# Substitutions in an antibody Fv modelled against a PAAR repeat-containing protein

Target, a PAAR repeat-containing protein from Burkholderiaceae: MSRKFILKGDTTDHGGVVLEGIANSSFDGRELAYLGAPVFCAACKSPGVIVSDGGERTMTVMGKIVALEHDLCQCLCTPQPKLIASQATGTITG

Starting antibody Fv: VH: QVQLQESGPGLVKPSQTLSLTCSFSGFSFTLPYDLIGWIRQPSGKGLEWLAHIWFDDDKNYNPSLKSRLTISKDTSKNQVSLKITSVTAADTAVYFCARLPATEQLQTSWGQGTLVTVSS VL: DIQMTQSTSSLSASVGDRVTITCRASQSVKGWLNWYQQKPGKAVKLLIYWMSSLESGVPSRFSGSGSGTDYTLTISSLQQEDFATYFCQQSDNKHWTFGQGTKLEIK

The predicted pose of the binder on its target:
Amino acid sequence: MSRKFILKGDTTDHGGVVLEGIANSSFDGRELAYLGAPVFCAACKSPGVIVSDGGERTMTVMGKIVALEHDLCQCLCTPQPKLIASQATGTITG
Amino acid sequence: QVQLQESGPGLVKPSQTLSLTCSFSGFSFTLPYDLIGWIRQPSGKGLEWLAHIWFDDDKNYNPSLKSRLTISKDTSKNQVSLKITSVTAADTAVYFCARLPATEQLQTSWGQGTLVTVSS
Amino acid sequence: DIQMTQSTSSLSASVGDRVTITCRASQSVKGWLNWYQQKPGKAVKLLIYWMSSLESGVPSRFSGSGSGTDYTLTISSLQQEDFATYFCQQSDNKHWTFGQGTKLEIK
């Protein structure tokens, strides 16, 4: 089953924005996001971080685990917002 | 060019209400993650955050001052205002407004500040 | 609320020196830590956001690092124009707080 990469600047389903990516990484000219990357959540107006949705992870870049679509924003929202990929071609298969 | 300019009374007597206006240009204050805040600095001292207001009118106040503060915006005039009630000499400071967005895609910018002196 | 402490109120240095300014939070701010520069007669300027990210237009001699409660701003080779007061600020919660400031002076 394939899951899309999350990039710096991608959003959550609650209007959050991914603020950082992996330095020197690139897909379509944008850095890859990673687990632990900062997200600002617009719904609760609070800082957050990308956390895993519980799925298996096998891809790392520069020692960081790549964030994937439907990973979660750990902020003040309940339930945690889901990340939305802005691109459809970059995926990882399990 | 993003610019912010503070205006205020210069001199206010104790117990009165201090009213400050931040006039801004170069952005419309309607984009997600946009935010304008008020920060003050007494002479020779550090910076103290007072309040901020989001593009969607959500507001936060410094809890030590919350009962005395009111922040508001009028986007048709490109203005954000702050009122401080029951002022004392401790409220004497330079007052700054600043655009402090939550995303690096929007540019951070501070006004030059306006001095307010509370004196009888 | 989260207190931000800059234990050094002033620091003397010469042009060309490597300078480090420290900031400690009363609890973890999880990297939500900014650095500002203030010069007399000039607008306050953001240098570093999210502990280590350089604001556009800021010279690369500025860098930030840290985690949890302990953060540093480093100027790798001090220039004449870098003599100013530097403030850290946390944005980990809705009630922002600043450090007391560190004034960097010519030795």
């Amino acid at each position: 089953m394939s899951r899309k990469f999350i990039l710096k600047g991608d959003t959550t389903d609650h209007g959050g924005v991914v603020l950082e990516g992996i330095a020197n990484s690139s897909f379509d000219g944008r850095e890859l996001a990673y687990l632990g990357a900062p997200v600002f959540c617009a719904a609760c107006k609070s800082p957050g971080v990308i956390v895993s949705d519980g799925g298996e992870r096998t891809m790392t870049v520069m020692g960081k685990i790549v964030a994937l679509e439907h990973d979660l924003c750990q902020c003040l929202c309940t339930p945690q917002p889901k990340l939305i990929a802005s691109q459809a071609t970059g995926t990882i298969t399990g | 060019q993003v610019q912010l300019q503070e205006s205020g009374p210069g001199l206010v007597k104790p117990s009165q209400t201090l009213s400050l206006t931040c006039s801004f240009s170069g952005f419309s204050f309607t984009l997600p993650y946009d935010l304008i805040g008020w920060i003050r600095q007494p002479s020779g001292k550090g910076l103290e955050w007072l309040a901020h207001i989001w593009f969607d009118d959500d507001k936060n106040y410094n809890p030590s001052l919350k009962s005395r503060l009111t922040i508001s915006k009028d986007t048709s005039k490109n203005q954000v205002s702050l009122k401080i009630t029951s002022v004392t000499a401790a409220d004497t400071a330079v007052y700054f407004c600043a655009r402090l967005p939550a995303t690096e895609q929007l540019q951070t910018s501070w006004g030059q500040g306006t001095l307010v002196t509370v004196s009888s | 609320d989260i207190q931000m402490t800059q234990s050094t109120s002033s620091l003397s240095a010469s042009v060309g020196d490597r300078v480090t300014i420290t900031c400690r939070a009363s609890q973890s701010v999880k990297g939500w830590l900014n650095w500002y520069q203030q010069k007399p007669g000039k607008a306050v300027k953001l240098l570093i956001y999210w502990m280590s990210s350089l604001e556009s237009g800021v010279p690369s001699r500025f860098s930030g690092s840290g985690s949890g409660t302990d953060y540093t701003l480093t100027i790798s080779s001090l220039q004449q124009e870098d003599f100013a007061t530097y403030f850290c600020q946390q944005s980990d919660n809705k009630h922002w707080t600043f450090g007391q400031g560190t004034k960097l002076e010519i030795k």

The site lies mostly on target strands, with some adjoining loop residues. It combines nonpolar side chains, including Leu19, Pro38, Phe40 and Pro47, with the charged Lys8, Glu20 and Lys45. The starting heavy chain faces target Phe40 and Lys45, while the light chain covers Leu19, Glu20, Pro38 and Pro47.

All structures and outcomes here come from computational prediction of the complex, not from measurement. Residues are numbered sequentially along each chain, without an antibody numbering scheme. Each variant is made from and compared with the parent sequence, meaning the best design up to that point.

## CDR-L2 and the heavy-chain loops

Light-chain p.Trp50Met replaces a CDR-L2 tryptophan that rests against target Glu20 and Pro38. The variant ranks lower and is set aside. It has no reliable modelled pose, but a flexible methionine plausibly covers this surface less well than a broad, rigid ring.

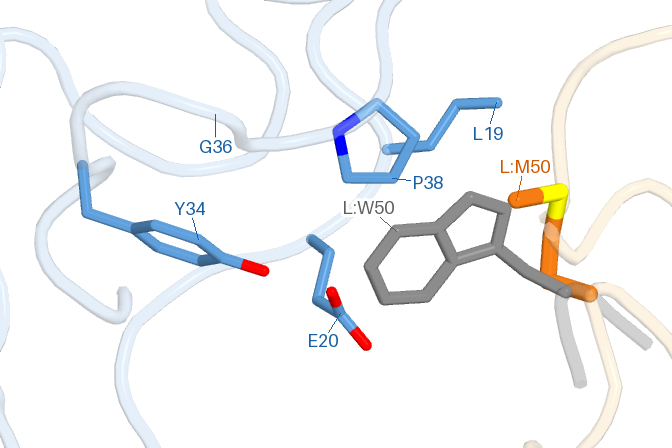
Light-chain p.Trp50Met near target Leu19, Glu20 and Pro38, with the old side chain in gray, the new one in orange and target residues in blue. These views use one predicted model apiece and draw its polar contacts as dashes; the text follows the consensus of the predictions, so the two can differ.

Heavy-chain p.Phe55Tyr adds a hydroxyl to a CDR-H2 ring that only grazes target Lys45. The substitution is predicted to be tolerated, with no gain, so the parent sequence stays. Tyrosine makes the same marginal contact, suggesting that the hydroxyl finds no useful partner.

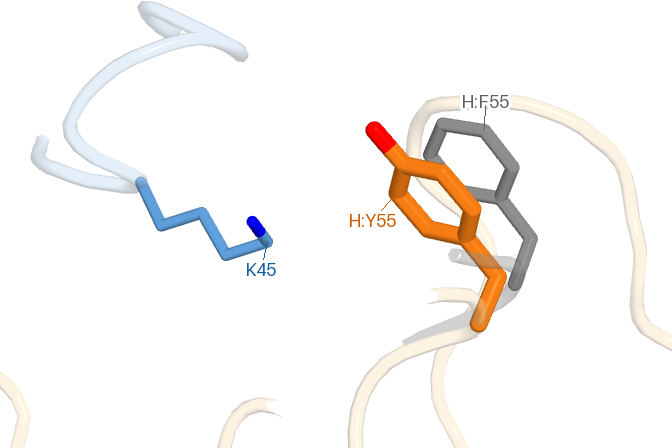
Heavy-chain p.Phe55Tyr beside target Lys45.

Heavy-chain p.Tyr33Thr and p.Gln105Arg are combined with light-chain p.Asp92Glu. Tyr33, in CDR-H1, hydrogen-bonds to the target Gly15 backbone and lies against Gly15, Val17 and Ala42, while Gln105 and Asp92 merely brush target Gly9 and Pro47, respectively. The combination is expected to reduce affinity and is dropped. Its placement is uncertain. Losing the tyrosine contacts is a plausible cause, although no substitution is isolated.

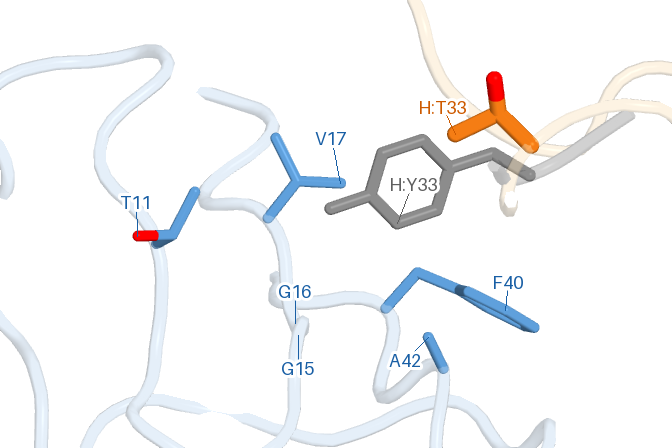
Heavy-chain p.Tyr33Thr, overlaid on the parent pose, with target Gly15, Val17 and Ala42.

Light-chain p.Tyr49Asn, p.Trp50Val and p.Ser53Arg alter the surroundings of target Glu20. Framework Tyr49 skims that glutamate, Ser53 hydrogen-bonds to it, and Trp50 contacts both it and target Pro38. Predicted to be damaging, the set is not kept. No dependable pose emerges, but any attraction between arginine and glutamate appears insufficient to offset the changes in shape.

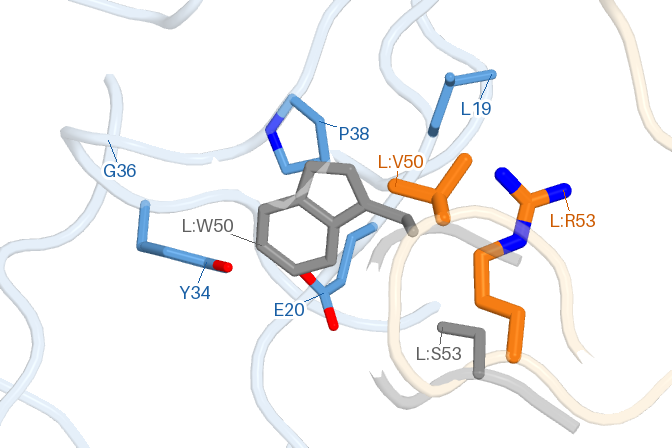
Light-chain p.Trp50Val and p.Ser53Arg near target Leu19, Glu20 and Pro38.

In CDR-H3, heavy-chain p.Glu104Gly removes a side chain that scarcely reaches target Lys8. The ranking is essentially unchanged, and Glu104 stays. Glycine has no persistent contact, while heavy-chain Thr103 gains packing with target Leu19 and heavy-chain Tyr33 loses packing with Gly15. These small shifts may balance.

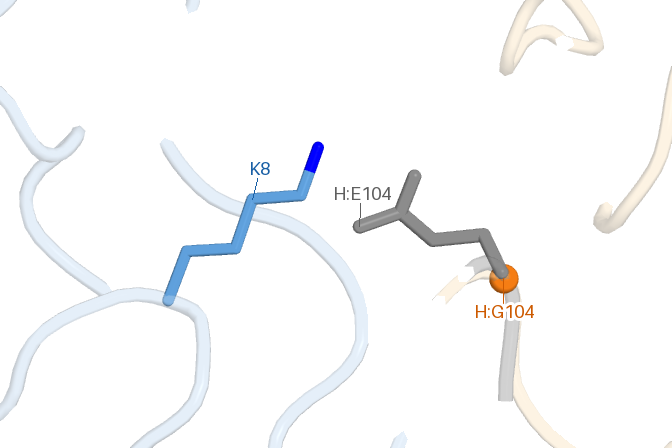
Heavy-chain p.Glu104Gly beside target Lys8.

## The surfaces around target Pro47 and Lys45

Light-chain p.Trp32Phe shrinks a CDR-L1 ring that spans target Leu19, Pro38, Val39 and Pro47. It is predicted to diminish binding, and tryptophan is retained. The variant cannot be placed with confidence, but the result suggests that aromatic character is not enough without the size or ring NH of tryptophan.

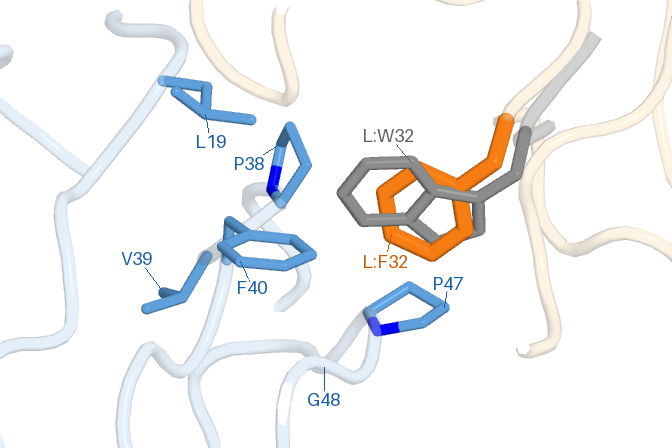
Light-chain p.Trp32Phe, overlaid on the parent pose, with target Leu19, Pro38, Val39 and Pro47.

Heavy-chain p.Asp56Leu replaces a CDR-H2 aspartate that forms a salt bridge with target Lys45. This variant ranks far lower and is discarded. Although its pose is unresolved, leucine cannot pair with a charge, so loss of the salt bridge is the likely cause.

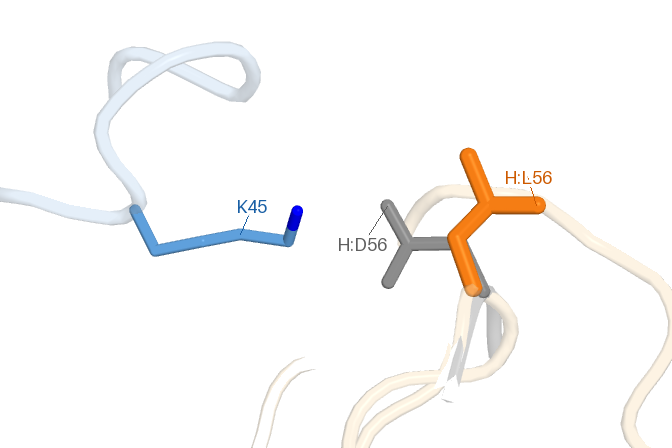
Heavy-chain p.Asp56Leu, overlaid on the parent pose, with target Lys45.

Heavy-chain p.Leu31Ser accompanies light-chain p.Gly31Lys and p.Asp92Trp. Neither residue 31 contacts the target consistently, and Asp92, in CDR-L3, only brushes target Pro47. Together they are predicted to boost binding greatly, and the variant becomes the parent sequence.

Light-chain Lys31 now forms a salt bridge with target Glu20, hydrogen-bonds to Tyr34 and leans on Pro38, while light-chain Trp92 covers target Pro47, Gly48, Val49 and Gln74. Elsewhere in the light chain, Lys30 reaches target Val49, Trp32 hydrogen-bonds to the target Gly48 backbone, and Trp50 meets target Leu19. Heavy-chain Ser31 makes no lasting contact, and heavy-chain Tyr33 releases target Gly15 and Val17. The gain probably reflects charge pairing and broader light-chain packing, although this variant cannot apportion the credit.

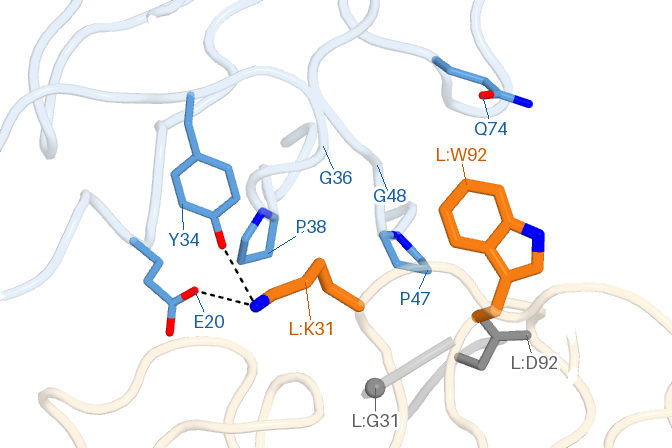
Light-chain p.Asp92Trp and p.Gly31Lys with target Glu20, Tyr34, Pro38, Pro47, Gly48 and Gln74.

Heavy-chain p.Asp58Tyr changes a CDR-H2 residue that both lies against target Lys45 and forms a salt bridge with it. Predicted binding is about the same, and the substitution is not adopted. Tyrosine keeps the packing without the charge pair, perhaps because heavy-chain Asp56 is sufficient as the lysine's acidic partner.

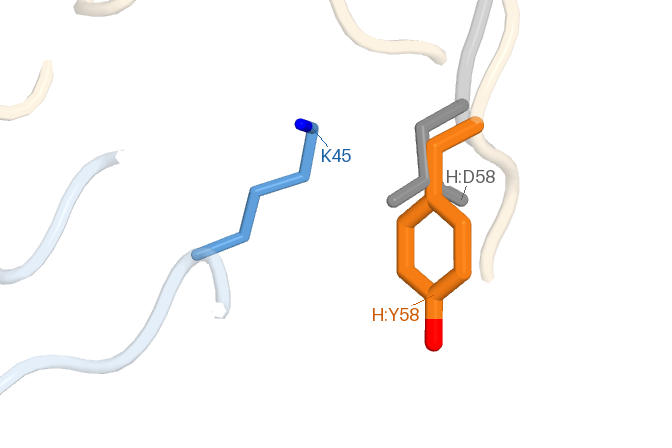
Heavy-chain p.Asp58Tyr beside target Lys45.

Light-chain p.Trp32Val exchanges the ring that now contacts target Leu19, Pro38 and Pro47 and hydrogen-bonds to the Gly48 backbone. It is expected to reduce affinity sharply and is rejected. Valine reaches only Pro47. Light-chain Lys30 also loses target Val49, and light-chain Lys31 loses its polar links to Glu20 and Tyr34, although heavy-chain Tyr33 regains Val17. The tryptophan thus seems to position its neighbours as well as supplying contacts.

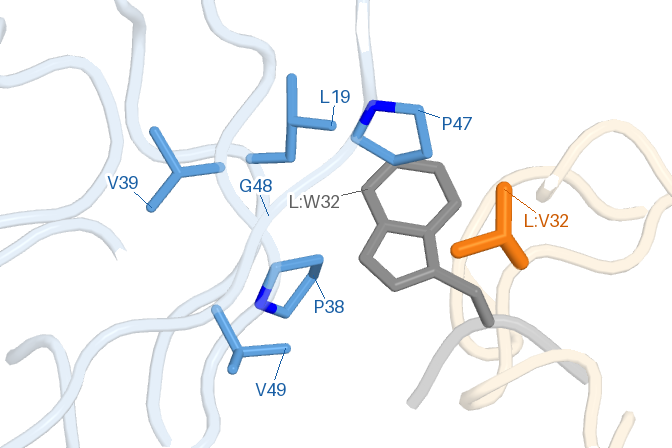
Light-chain p.Trp32Val with target Leu19, Pro38, Pro47 and Gly48.

Light-chain p.Trp92Met replaces the ring lying across target Pro47, Gly48, Val49 and Gln74. The substitution is predicted to be severely damaging, so Trp92 remains. Methionine only skims target Ser46 and Pro47, and added packing by heavy-chain Tyr33 on Val17 and light-chain Trp32 on Val39 does not compensate. This stretch of the target appears to favor a wide, flat side chain over one that is merely hydrophobic.

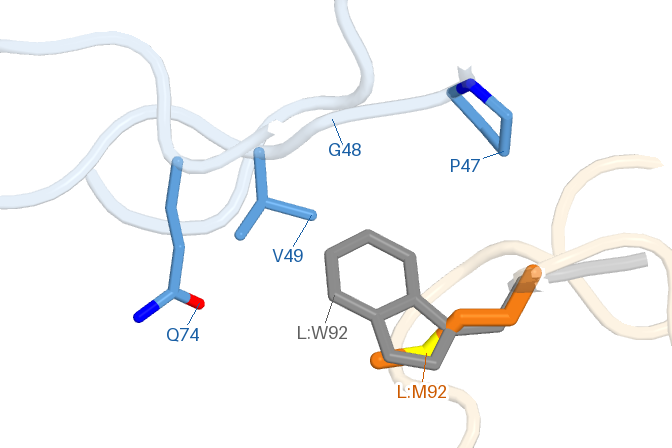
Light-chain p.Trp92Met with target Pro47, Gly48, Val49 and Gln74.

## CDR-H3 and the light-chain loops

Heavy-chain p.Ala102Phe is joined by light-chain p.Lys31Ile and p.Trp32Ser. Ala102 touches target Phe40; Lys31 engages target Glu20, Tyr34 and Pro38; and Trp32 meets target Leu19, Pro38, Pro47 and Gly48. The variant ranks far lower and is not carried forward.

Heavy-chain Phe102 contacts target Phe40 and Pro47. In the light chain, Ile31 offers only packing, against target Pro38 and Val49, and Ser32 hydrogen-bonds to the Pro47 backbone. Light-chain Trp92 trades target Pro47, Gly48 and Val49 for Cys75 and a backbone hydrogen bond to Ser46. Disruption of the light-chain contacts could explain the result, leaving the effect of Phe102 itself unknown.

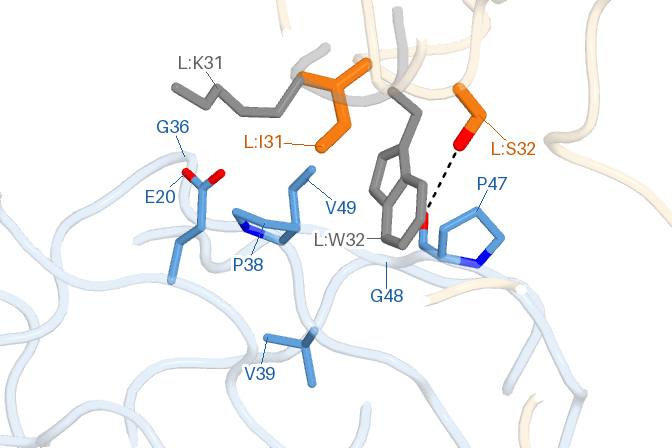
Light-chain p.Lys31Ile and p.Trp32Ser with target Glu20, Pro38, Pro47 and Val49.

Heavy-chain p.Glu104Val comes with light-chain p.Lys31Leu and p.Trp50Ser. In this parent sequence, Glu104 forms a salt bridge with target Lys8, Lys31 engages target Glu20, Tyr34 and Pro38, and Trp50 covers target Leu19, Glu20 and Pro38. The combination is predicted to diminish binding greatly and is set aside.

Leu31 retains only Pro38, while Val104 and Ser50 make glancing contacts. Light-chain Lys30 and Trp92 lose target Val49, and Trp92 also loses Gln74, despite some added contacts from heavy-chain Tyr33 and light-chain Trp32. Lost charge pairs and lost ring packing may both contribute.

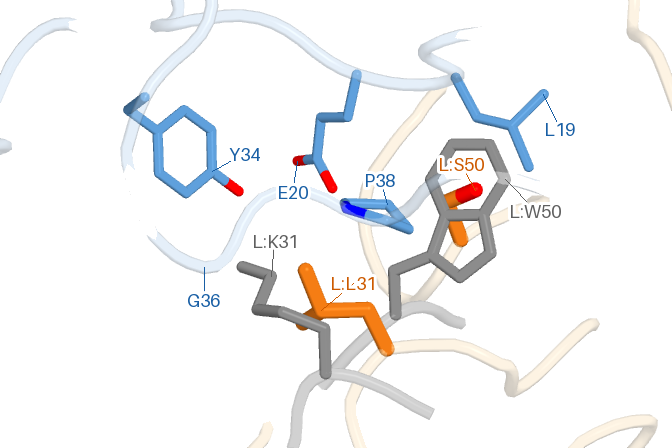
Light-chain p.Lys31Leu and p.Trp50Ser with target Leu19, Glu20, Tyr34 and Pro38.

Heavy-chain p.Ala102Ile, made alone, enlarges the CDR-H3 side chain touching target Phe40. It is expected to enhance affinity and enters the parent sequence. Isoleucine has the same partner, so the benefit presumably comes from fuller nonpolar packing against the ring.

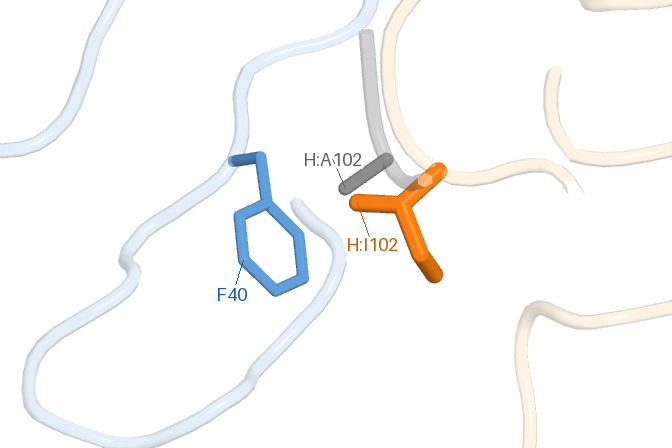
Heavy-chain p.Ala102Ile beside target Phe40.

## CDR-H2 and other loops around the site

Heavy-chain p.Tyr33Lys and p.Asp56Ser are combined with light-chain p.Ser53Arg. Tyr33 now rests on target Phe40, Asp56 pairs with target Lys45, and Ser53 hydrogen-bonds to target Glu20. The set is predicted to be highly damaging and is dropped. No trustworthy pose is available. Losing the Asp56 charge fits the earlier leucine result, but the other substitutions may share responsibility.

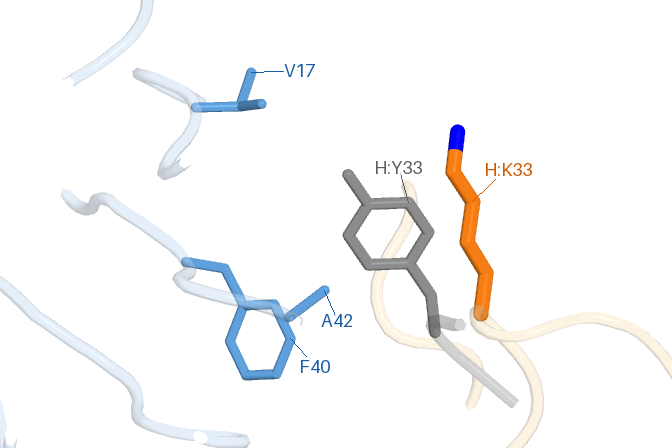
Heavy-chain p.Tyr33Lys, overlaid on the parent pose, with target Val17, Phe40 and Ala42.

Heavy-chain p.Phe55Pro revisits the ring that grazes target Lys45. The variant ranks level with the parent sequence, which is kept. Proline makes no stable contact, suggesting, as tyrosine does, that this position contributes little.

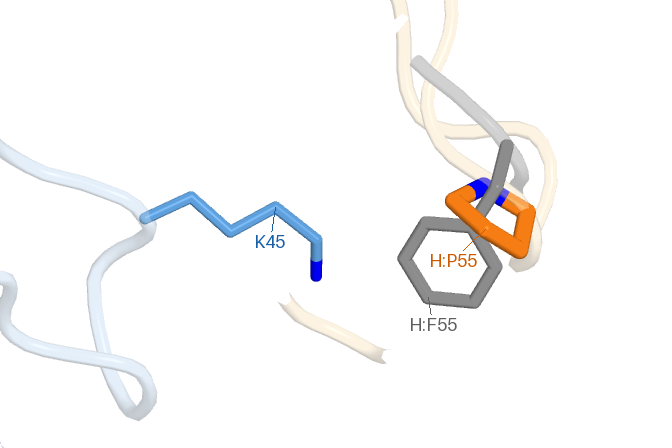
Heavy-chain p.Phe55Pro beside target Lys45.

Heavy-chain p.Gln105Asp places a negative charge at a CDR-H3 position with no persistent target contact. It is predicted to be tolerated without benefit, and Gln105 stays. Aspartate likewise finds no partner, which probably explains the neutral result.

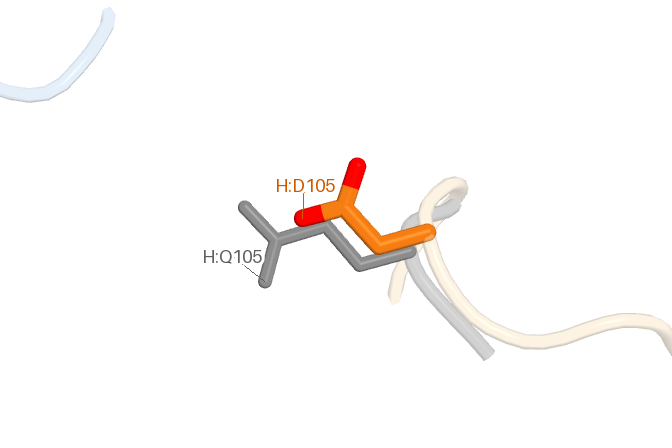
Heavy-chain p.Gln105Asp, with no target residue near enough to be drawn.

Heavy-chain p.Trp54Phe and p.Phe55Pro accompany light-chain p.Lys30Tyr. Trp54 lies against target Phe40 and Lys45, Phe55 skims that lysine, and Lys30 touches target Val49. Expected affinity is essentially unchanged, and the parent sequence stands. Phe54 keeps only Phe40, and Pro55 has no regular contact. Tyr30 keeps Val49 and hydrogen-bonds to target Gln74, which light-chain Trp92 no longer covers. Gains and losses may cancel.

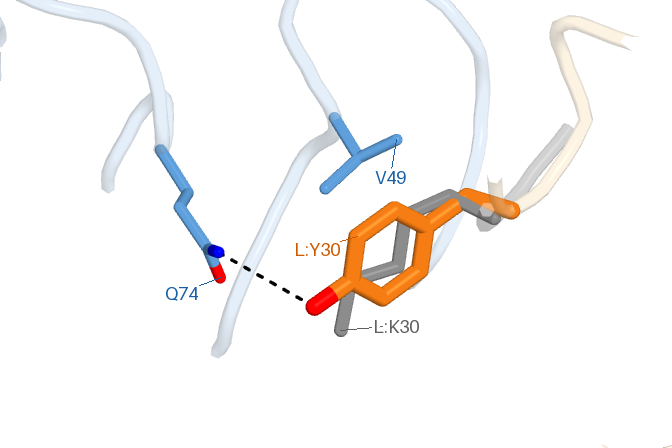
Light-chain p.Lys30Tyr with target Val49 and Gln74.

## The whole interface

The best design overall: VH: QVQLQESGPGLVKPSQTLSLTCSFSGFSFTSPYDLIGWIRQPSGKGLEWLAHIWFDDDKNYNPSLKSRLTISKDTSKNQVSLKITSVTAADTAVYFCARLPITEQLQTSWGQGTLVTVSS VL: DIQMTQSTSSLSASVGDRVTITCRASQSVKKWLNWYQQKPGKAVKLLIYWMSSLESGVPSRFSGSGSGTDYTLTISSLQQEDFATYFCQQSWNKHWTFGQGTKLEIK

It carries heavy-chain p.Leu31Ser and p.Ala102Ile with light-chain p.Gly31Lys and p.Asp92Trp. It ranks far higher than the starting Fv, and its interface is predicted with confidence.

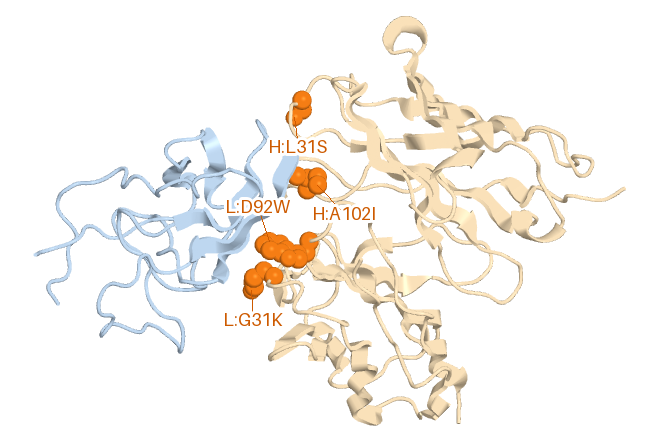
The final complex, with the target in pale blue, the binder in pale orange and side chains that differ from the start as orange spheres.

The predictions favor broad light-chain rings over the target's nonpolar surface: Trp32 across Leu19, Pro38, Phe40 and Pro47, with a hydrogen bond to the Gly48 backbone; Trp50 over Leu19, Glu20 and Pro38; and Trp92 along Pro47, Gly48, Val49 and Gln74. At target Phe40, which heavy-chain Tyr33 and Trp54 also contact, they prefer isoleucine to alanine at heavy-chain position 102.

They also favor complementary charges, most clearly heavy-chain Asp56 opposite target Lys45. Light-chain Lys31 and the hydrogen-bonding Ser53 appear to suit target Glu20, although both are varied only in combinations. Heavy-chain Glu104 pairs with target Lys8, but its importance is unproven. Heavy-chain positions 55, 58 and 105 accept the single substitutions tried, without gain. The changes to avoid, by these predictions, are shrinking the light-chain tryptophans at 32, 50 and 92, even to other hydrophobic residues, and removing the negative charge at heavy-chain position 56.